User: The target is a DUF922 domain-containing protein from Chryseosolibacter.

Target sequence: MNKIFYIFLLTLMTTAASAQAQVVNTKAFIEWNPFYSLKWDDFQGKPGEDAAGDAGTSVAIQAKPYMVGKKVQYDVHVLFNKEKSWSRDQSPQLLAHEQLHFDLAEVFARRIRKKIQELEEQNVNEVKAYNKAIQALLEESNEADRQYDMETLHGALDKKQEMWRTKIKEELQQLSAYKKSKRVITAG

Starting binder: MKMKFKDFEIDGYDVAISWMLSEDGERYTVWVVVQKGDKPAVAELIKENEEEADKFVDELEKLS

Structure prediction before any mutation:
């Protein structure tokens, strides 16, 4: 039983490599950045049988661990999934609603980066503590995303939509110190 | 698609695993962070699909 684990552990200790944070730009995903706004052409999927509303946005927050020297670091990405995002109606107002799903995920990515920094400043050494803190914020992100759609009726309620837009914009500004580093994002 | 998490302990090593769909949109990436004391290590593994990734995590947990 333990032989397989120790073989795995030995492989880990011999293959440690540092990675720089990278902007994800693949066939399937668009990474959030302040200079790109979603377009309806980015919504390449089909709605599921039970899908509510006239569009759906599939966004993930990826907290990728990697080694820098003897320490674990986290590269946090906000990824829009083109193949799982869909539309039945393609108005500019609905697109703005869907863009806010993407922006809301960036709010939580910045909160994750802030939380990681706070744990580091507190000299928290336990990798499980980082995993749990990240998981808790991802769960909060999912709940906030659900509340956004519920309160705005999937973007149909203009006043609620504007309240959420203002809130998200203010939170991004308040968390500007925790945006992804420019040094690791290569402009073409 | 959601990032999944699991933690457990194997023979005094803390194991913190996370996994989700890879950047190619087809395969799954599994990150395994192991730690004993203040010495961590990170592995990144690619699995062909979600079932294989879930199975890998379940099999590793059985060692706990």
């Amino acid at each position: 039983m333990n032989k397989i684990f120790y073989i795995f552990l030995l492989t880990l200790m011999t293959t440690a490599a540092s990675a720089q944070a990278q902007v994800v730009n693949t066939k399937a995903f668009i990474e959030w950045n302040p200079f790109y706004s979603l377009k309806w052409d980015d919504f390449q999927g089909k709605p599921g049988e039970d899908a509510a509303g006239d569009a759906g946005t599939s966004v993930a927050i990826q907290a990728k661990p990697y080694m820098v020297g003897k320490k674990v670091q986290y590269d946090v990405h906000v990824l829009f999934n083109k193949e799982k995002s869909w539309s039945r109606d393609q108005s500019p107002q609905l697109l703005a609603h869907e863009q806010l799903h993407f922006d809301l995920a960036e709010v939580f990515a910045r909160r994750i980066r802030k939380k990681i920094q706070e744990l580091e400043e507190q000299n928290v050494n336990e990798v499980k503590a980082y995993n749990k803190a990240i998981q808790a914020l991802l769960e909060e992100s999912n709940e906030a995303d659900r509340q956004y759609d519920m309160e705005t009726l999937h973007g149909a309620l203009d006043k609620k939509q504007e309240m959420w837009r203002t809130k998200i914009k203010e939170e991004l500004q308040q968390l500007s110190a925790y945006k992804k580093s420019k040094r690791v994002i290569t402009a073409g | 698609m959601k990032m999944k998490f699991k933690d457990f302990e194997i023979d005094g090593y803390d194991v913190a695993i996370s996994w989700m769909l890879s950047e190619d949109g087809e395969r799954y990436t599994v990150w395994v962070v192991v730690q004993k004391g203040d010495k961590p290590a990170v592995a990144e593994l690619i699995k062909e699909n979600e079932e294989e990734a879930d199975k890998f995590v379940d099999e590793l947990e059985k060692l706990s």

Every structure and outcome here is a prediction, with no measured affinity behind it. How does a binder variant with M20I and E44H fare?

Advisor: It is strongly disfavored by the calculation, so the starting binder remains the baseline, the best design so far. Position 20 on strand 2 rests against target Q62 with either side chain. On strand 4, E44 only grazes target K64, whereas H44 packs against it and hydrogen-bonds to the P65 backbone. These added contacts leave the setback unexplained.

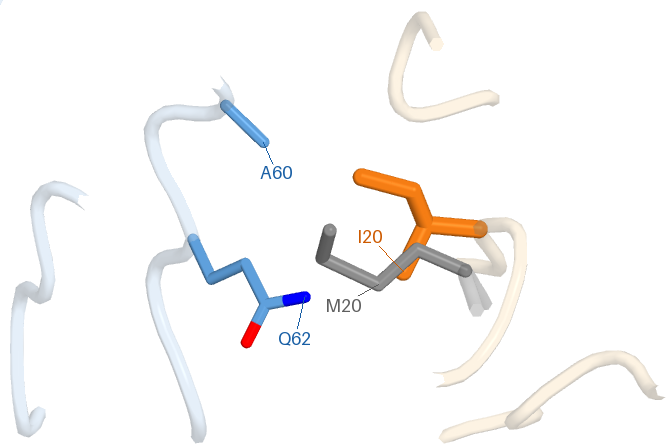
M20I beside target A60 and Q62, with the old side chain gray, the new one orange and target residues blue. Here and below, any dashes link polar atoms that lie close in one sampled model; the text goes by what most predictions agree on, which may be fewer bonds.

User: What about F8N with L21H?

Advisor: The calculation strongly disfavors this pair too. On strand 1, N8 loses the backbone hydrogen bond F8 makes to target K128. On strand 2, H21 skims target F29, Q62 and N81 as leucine does, and also brushes K84. The binder shifts position, perhaps because two hydrophobic side chains become polar, but neither substitution can be singled out.

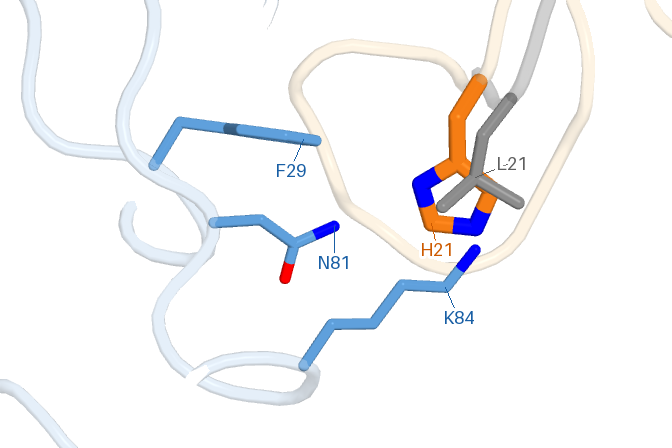
L21H near target F29, N81 and K84.

User: And M3I alone?

Advisor: M3I is disfavored. The loop methionine lies against target Q62 and A63, while isoleucine only brushes I61 and L138. Binder M1 gains a backbone hydrogen bond to target S58, and binder F8 loses its bond to target K128. A flexible, unbranched chain probably reaches this surface more easily.

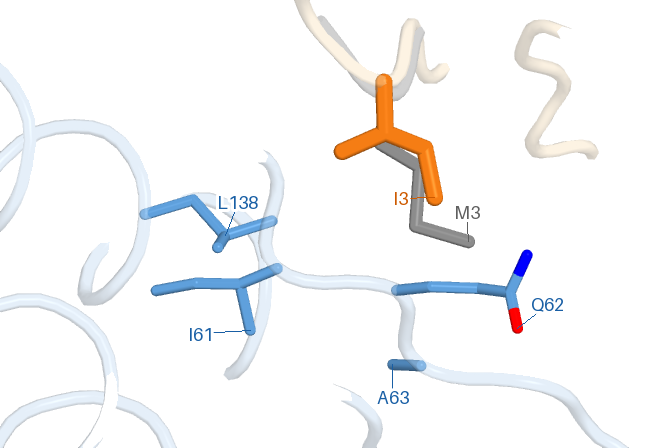
M3I among target I61, Q62, A63 and L138.

User: How do V15A and G37I do?

Advisor: Together they are strongly disfavored. On strand 2, V15 lightly touches target F5 and K128, and alanine reaches only K128. Loop position 37 has no lasting target contact either way. Binder A16 and I17 gain contacts, but V34 and A43 lose their packing against target L9 and L12, respectively. That loss may matter, or isoleucine may strain a turn suited to glycine.

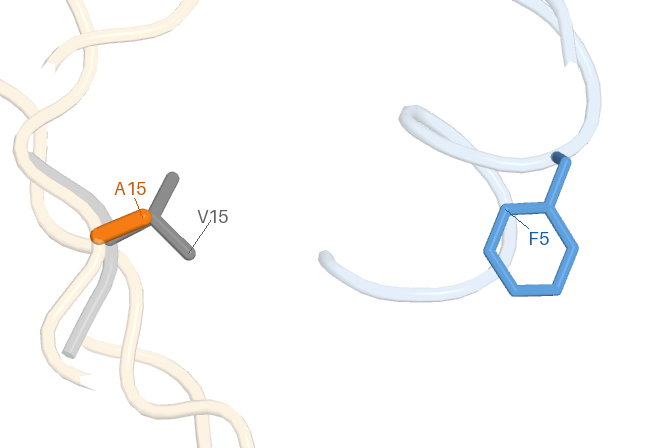
V15A beside target F5.

User: What happens with L21V and V42A?

Advisor: The calculation disfavors this variant. Position 21 stays at the interface's edge. V42 on strand 4, however, nestles against target P65, Y66, M67 and V72, and alanine retains only M67. Binder D14 and A16 also lose packing, while M20 gains some. The underfilled hydrophobic patch is a plausible cause, though the pair cannot establish that.

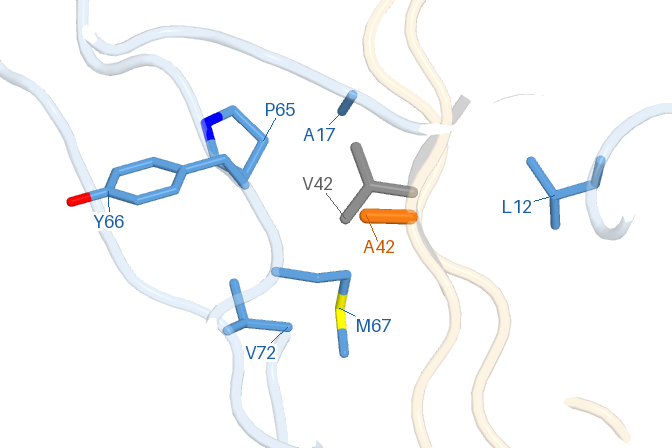
V42A with target P65, Y66, M67 and V72.

User: And V42S by itself?

Advisor: It is also disfavored. Like alanine, serine keeps only target M67 from valine's patch, and binder A16 again loses its contact with target N131. With position 42 isolated, the inference is firmer: this site seems to need valine's nonpolar bulk.

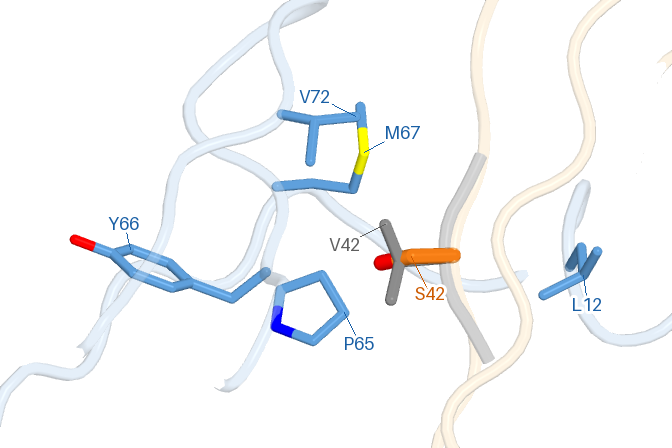
V42S with target L12, P65, Y66, M67 and V72.

User: What does F8I do?

Advisor: The calculation is essentially indifferent, and the baseline stays. Isoleucine makes no stable target contact, and the backbone hydrogen bond to target K128 disappears. That bond therefore looks dispensable, and its loss is unlikely to explain the F8N and L21H result.

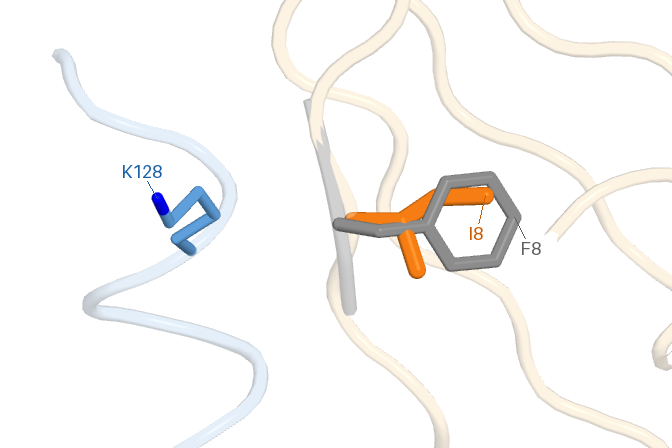
F8I beside target K128.

User: How about F5R with V15F?

Advisor: This combination is strongly disfavored. Binder F5 on strand 1 lies across the target helix bearing N131, I134, Q135 and L138. Arginine keeps I134 and Q135 and hydrogen-bonds to N131, but loses L138. Binder F15 merely grazes target L9 and K128. A charged group may be a poor replacement for a ring on this partly hydrophobic surface, although the added bulk at 15 could contribute.

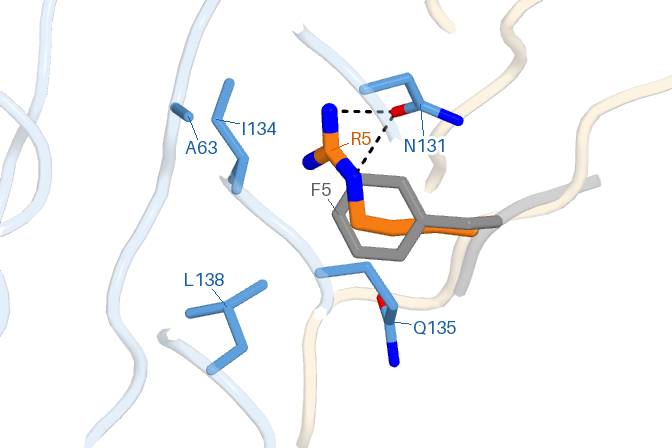
F5R against target N131, I134, Q135 and L138.

User: What comes of D7R and Q35R?

Advisor: The calculation strongly disfavors them. In the baseline, D7 on strand 1 contacts target K128 and hydrogen-bonds to N131, while Q35 on strand 3 bonds to the target backbone at N125 and V127. The variant cannot be placed reliably, so its contacts are unknown. Repulsion between R7 and target K128 and K132 is one possibility.

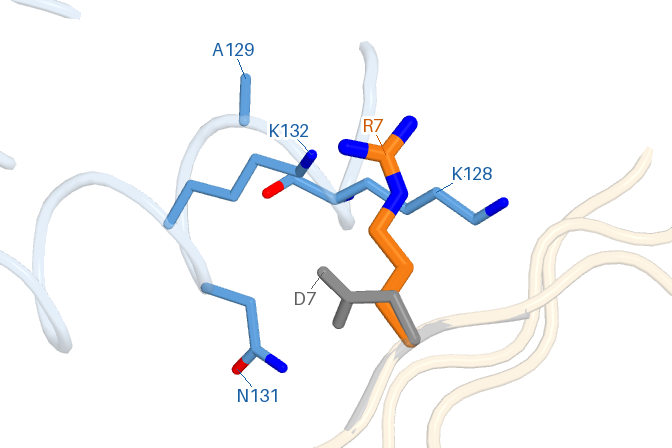
D7R, overlaid on the baseline's pose, near target K128, A129, N131 and K132.

User: And K2V with V33T?

Advisor: This variant is favored by the calculation and becomes the baseline. Loop position 2 grazes target N142 before and after. On strand 3, threonine keeps valine's contact with target V127 but gives up P65. Binder E23 gains a salt bridge to target K64, binder A16 trades target N131 for K128, and binder F8 and Q35 lose some contact. The new charge pairing may help, but neither substitution can take sole credit.

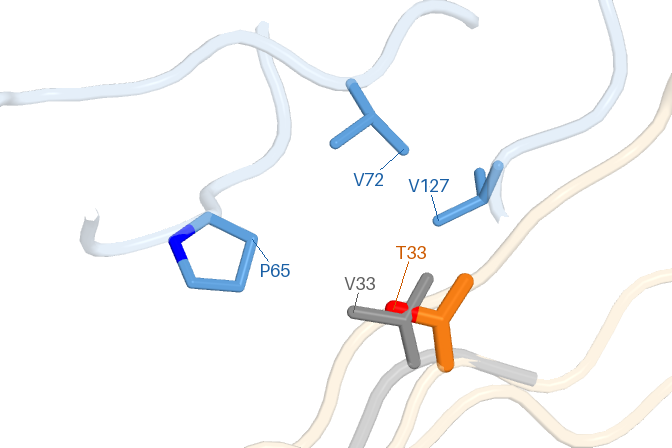
V33T among target P65, V72 and V127.

User: What about D11K and P40V on that baseline?

Advisor: The calculation favors them, and both carry forward. Loop residue D11 by now only brushes target N2 and Y6, and lysine has no persistent contact. On strand 4, P40 touches target V72, while valine reaches M67 too. Valine also suits a strand better than proline, so packing and backbone preference may both contribute, though D11K's share is unknown.

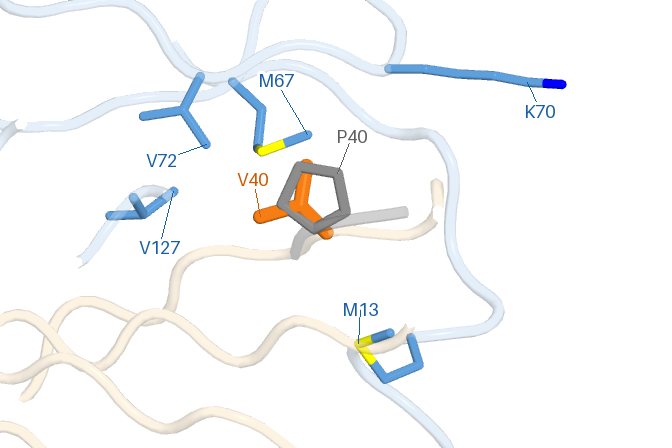
P40V near target M13, M67, K70 and V72.

User: How does W31Y fare?

Advisor: W31Y is favored and joins the baseline. On strand 3, tryptophan covers target Q62, K64 and P65. Tyrosine keeps K64 and P65, and binder L21 gains a backbone hydrogen bond to Q62. The smaller ring may make room for that bond while preserving aromatic packing.

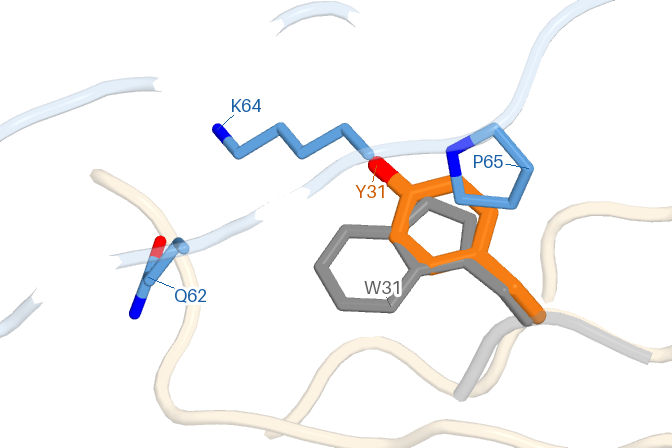
W31Y against target Q62, K64 and P65.

User: What about Y13F with K39A?

Advisor: They come out about level with the baseline and are not kept. On strand 2, Y13 rests on target M13, whereas phenylalanine meets L9. Shortening K39 on strand 4 leaves only a light touch on target M13. Either the effects offset each other, or neither the hydroxyl nor the lysine matters much.

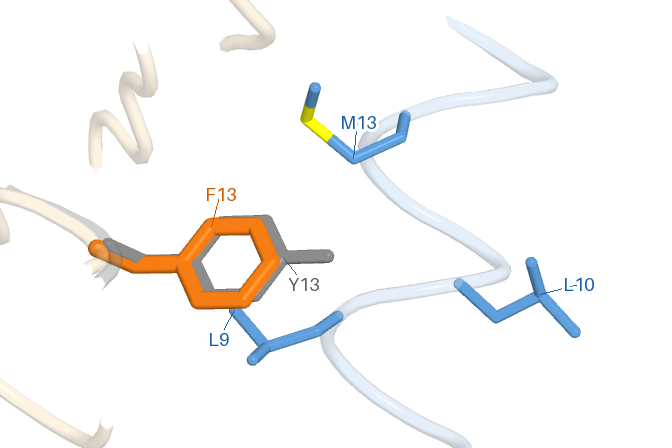
Y13F beside target L9, L10 and M13.

User: And L21V with L63M?

Advisor: Again the calculation shows no clear preference, so the baseline stands. V21 keeps the backbone bond to target Q62 and adds packing against F29. On the binder's helix, M63 retains target F5 but loses target M1, and the binder's own M1 loses target N81. L21V appears tolerable here, consistent with V42A driving the earlier setback.

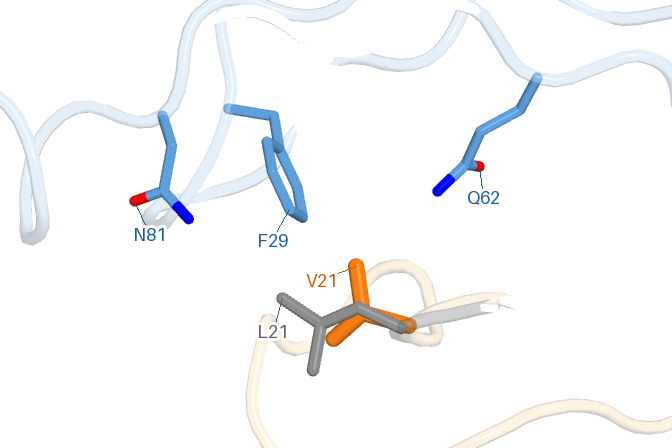
L21V near target F29, Q62 and N81.

User: What does Q35H do?

Advisor: It is disfavored by the calculation and dropped. Glutamine hydrogen-bonds to the target backbone at N125 and V127, while histidine just leans against those residues. Binder I17 gains a backbone bond to target N131, and binder A16 loses target K128. The flexible amide probably meets this backbone with a geometry the ring cannot match.

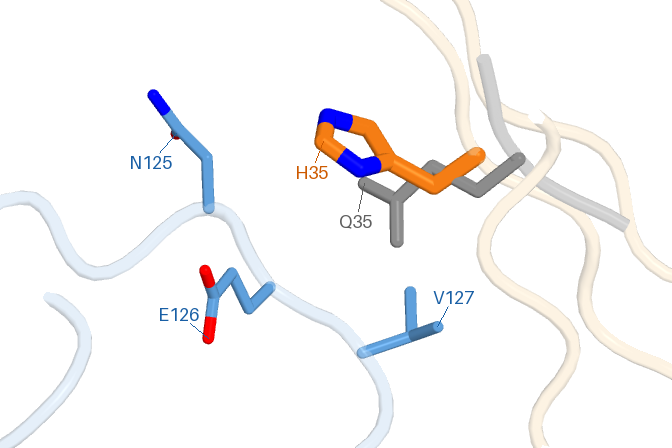
Q35H beside target N125, E126 and V127.

User: Which design comes out best overall?

Advisor: The one carrying K2V, D11K, W31Y, V33T and P40V. The calculation strongly favors it over the start and models its interface with confidence.

Final binder: MVMKFKDFEIKGYDVAISWMLSEDGERYTVYVTVQKGDKVAVAELIKENEEEADKFVDELEKLS

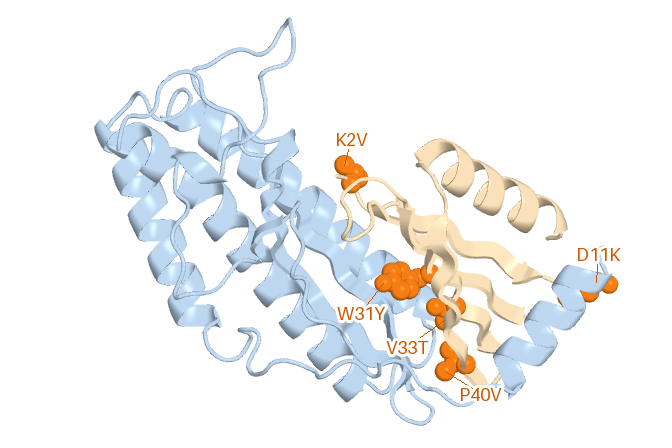
The final complex, with the target pale blue, the binder pale orange and side chains that differ from the start as orange spheres.

User: What does this target want from a binder?

Advisor: The predictions favor broad hydrophobic packing with a few well-placed polar groups. Single substitutions give the clearest guidance: flexible methionine at binder position 3, tyrosine over tryptophan at 31, glutamine at 35 to bond with the target backbone, and valine at 42 against target P65, M67 and V72.

Paired substitutions point more tentatively to phenylalanine at 5 against target I134 and L138, aspartate at 7 near target K128 and K132, threonine at 33 and valine at 40. The final model also has salt bridges from binder D14 and E23 to target K128 and K64, respectively, while binder V34, A41 and A43 cover the target helix around L12, though none of those positions is varied.

The predictions argue against shrinking 42 or placing isoleucine at 3 or histidine at 35 and, less certainly, against arginine at 5, 7 or 35.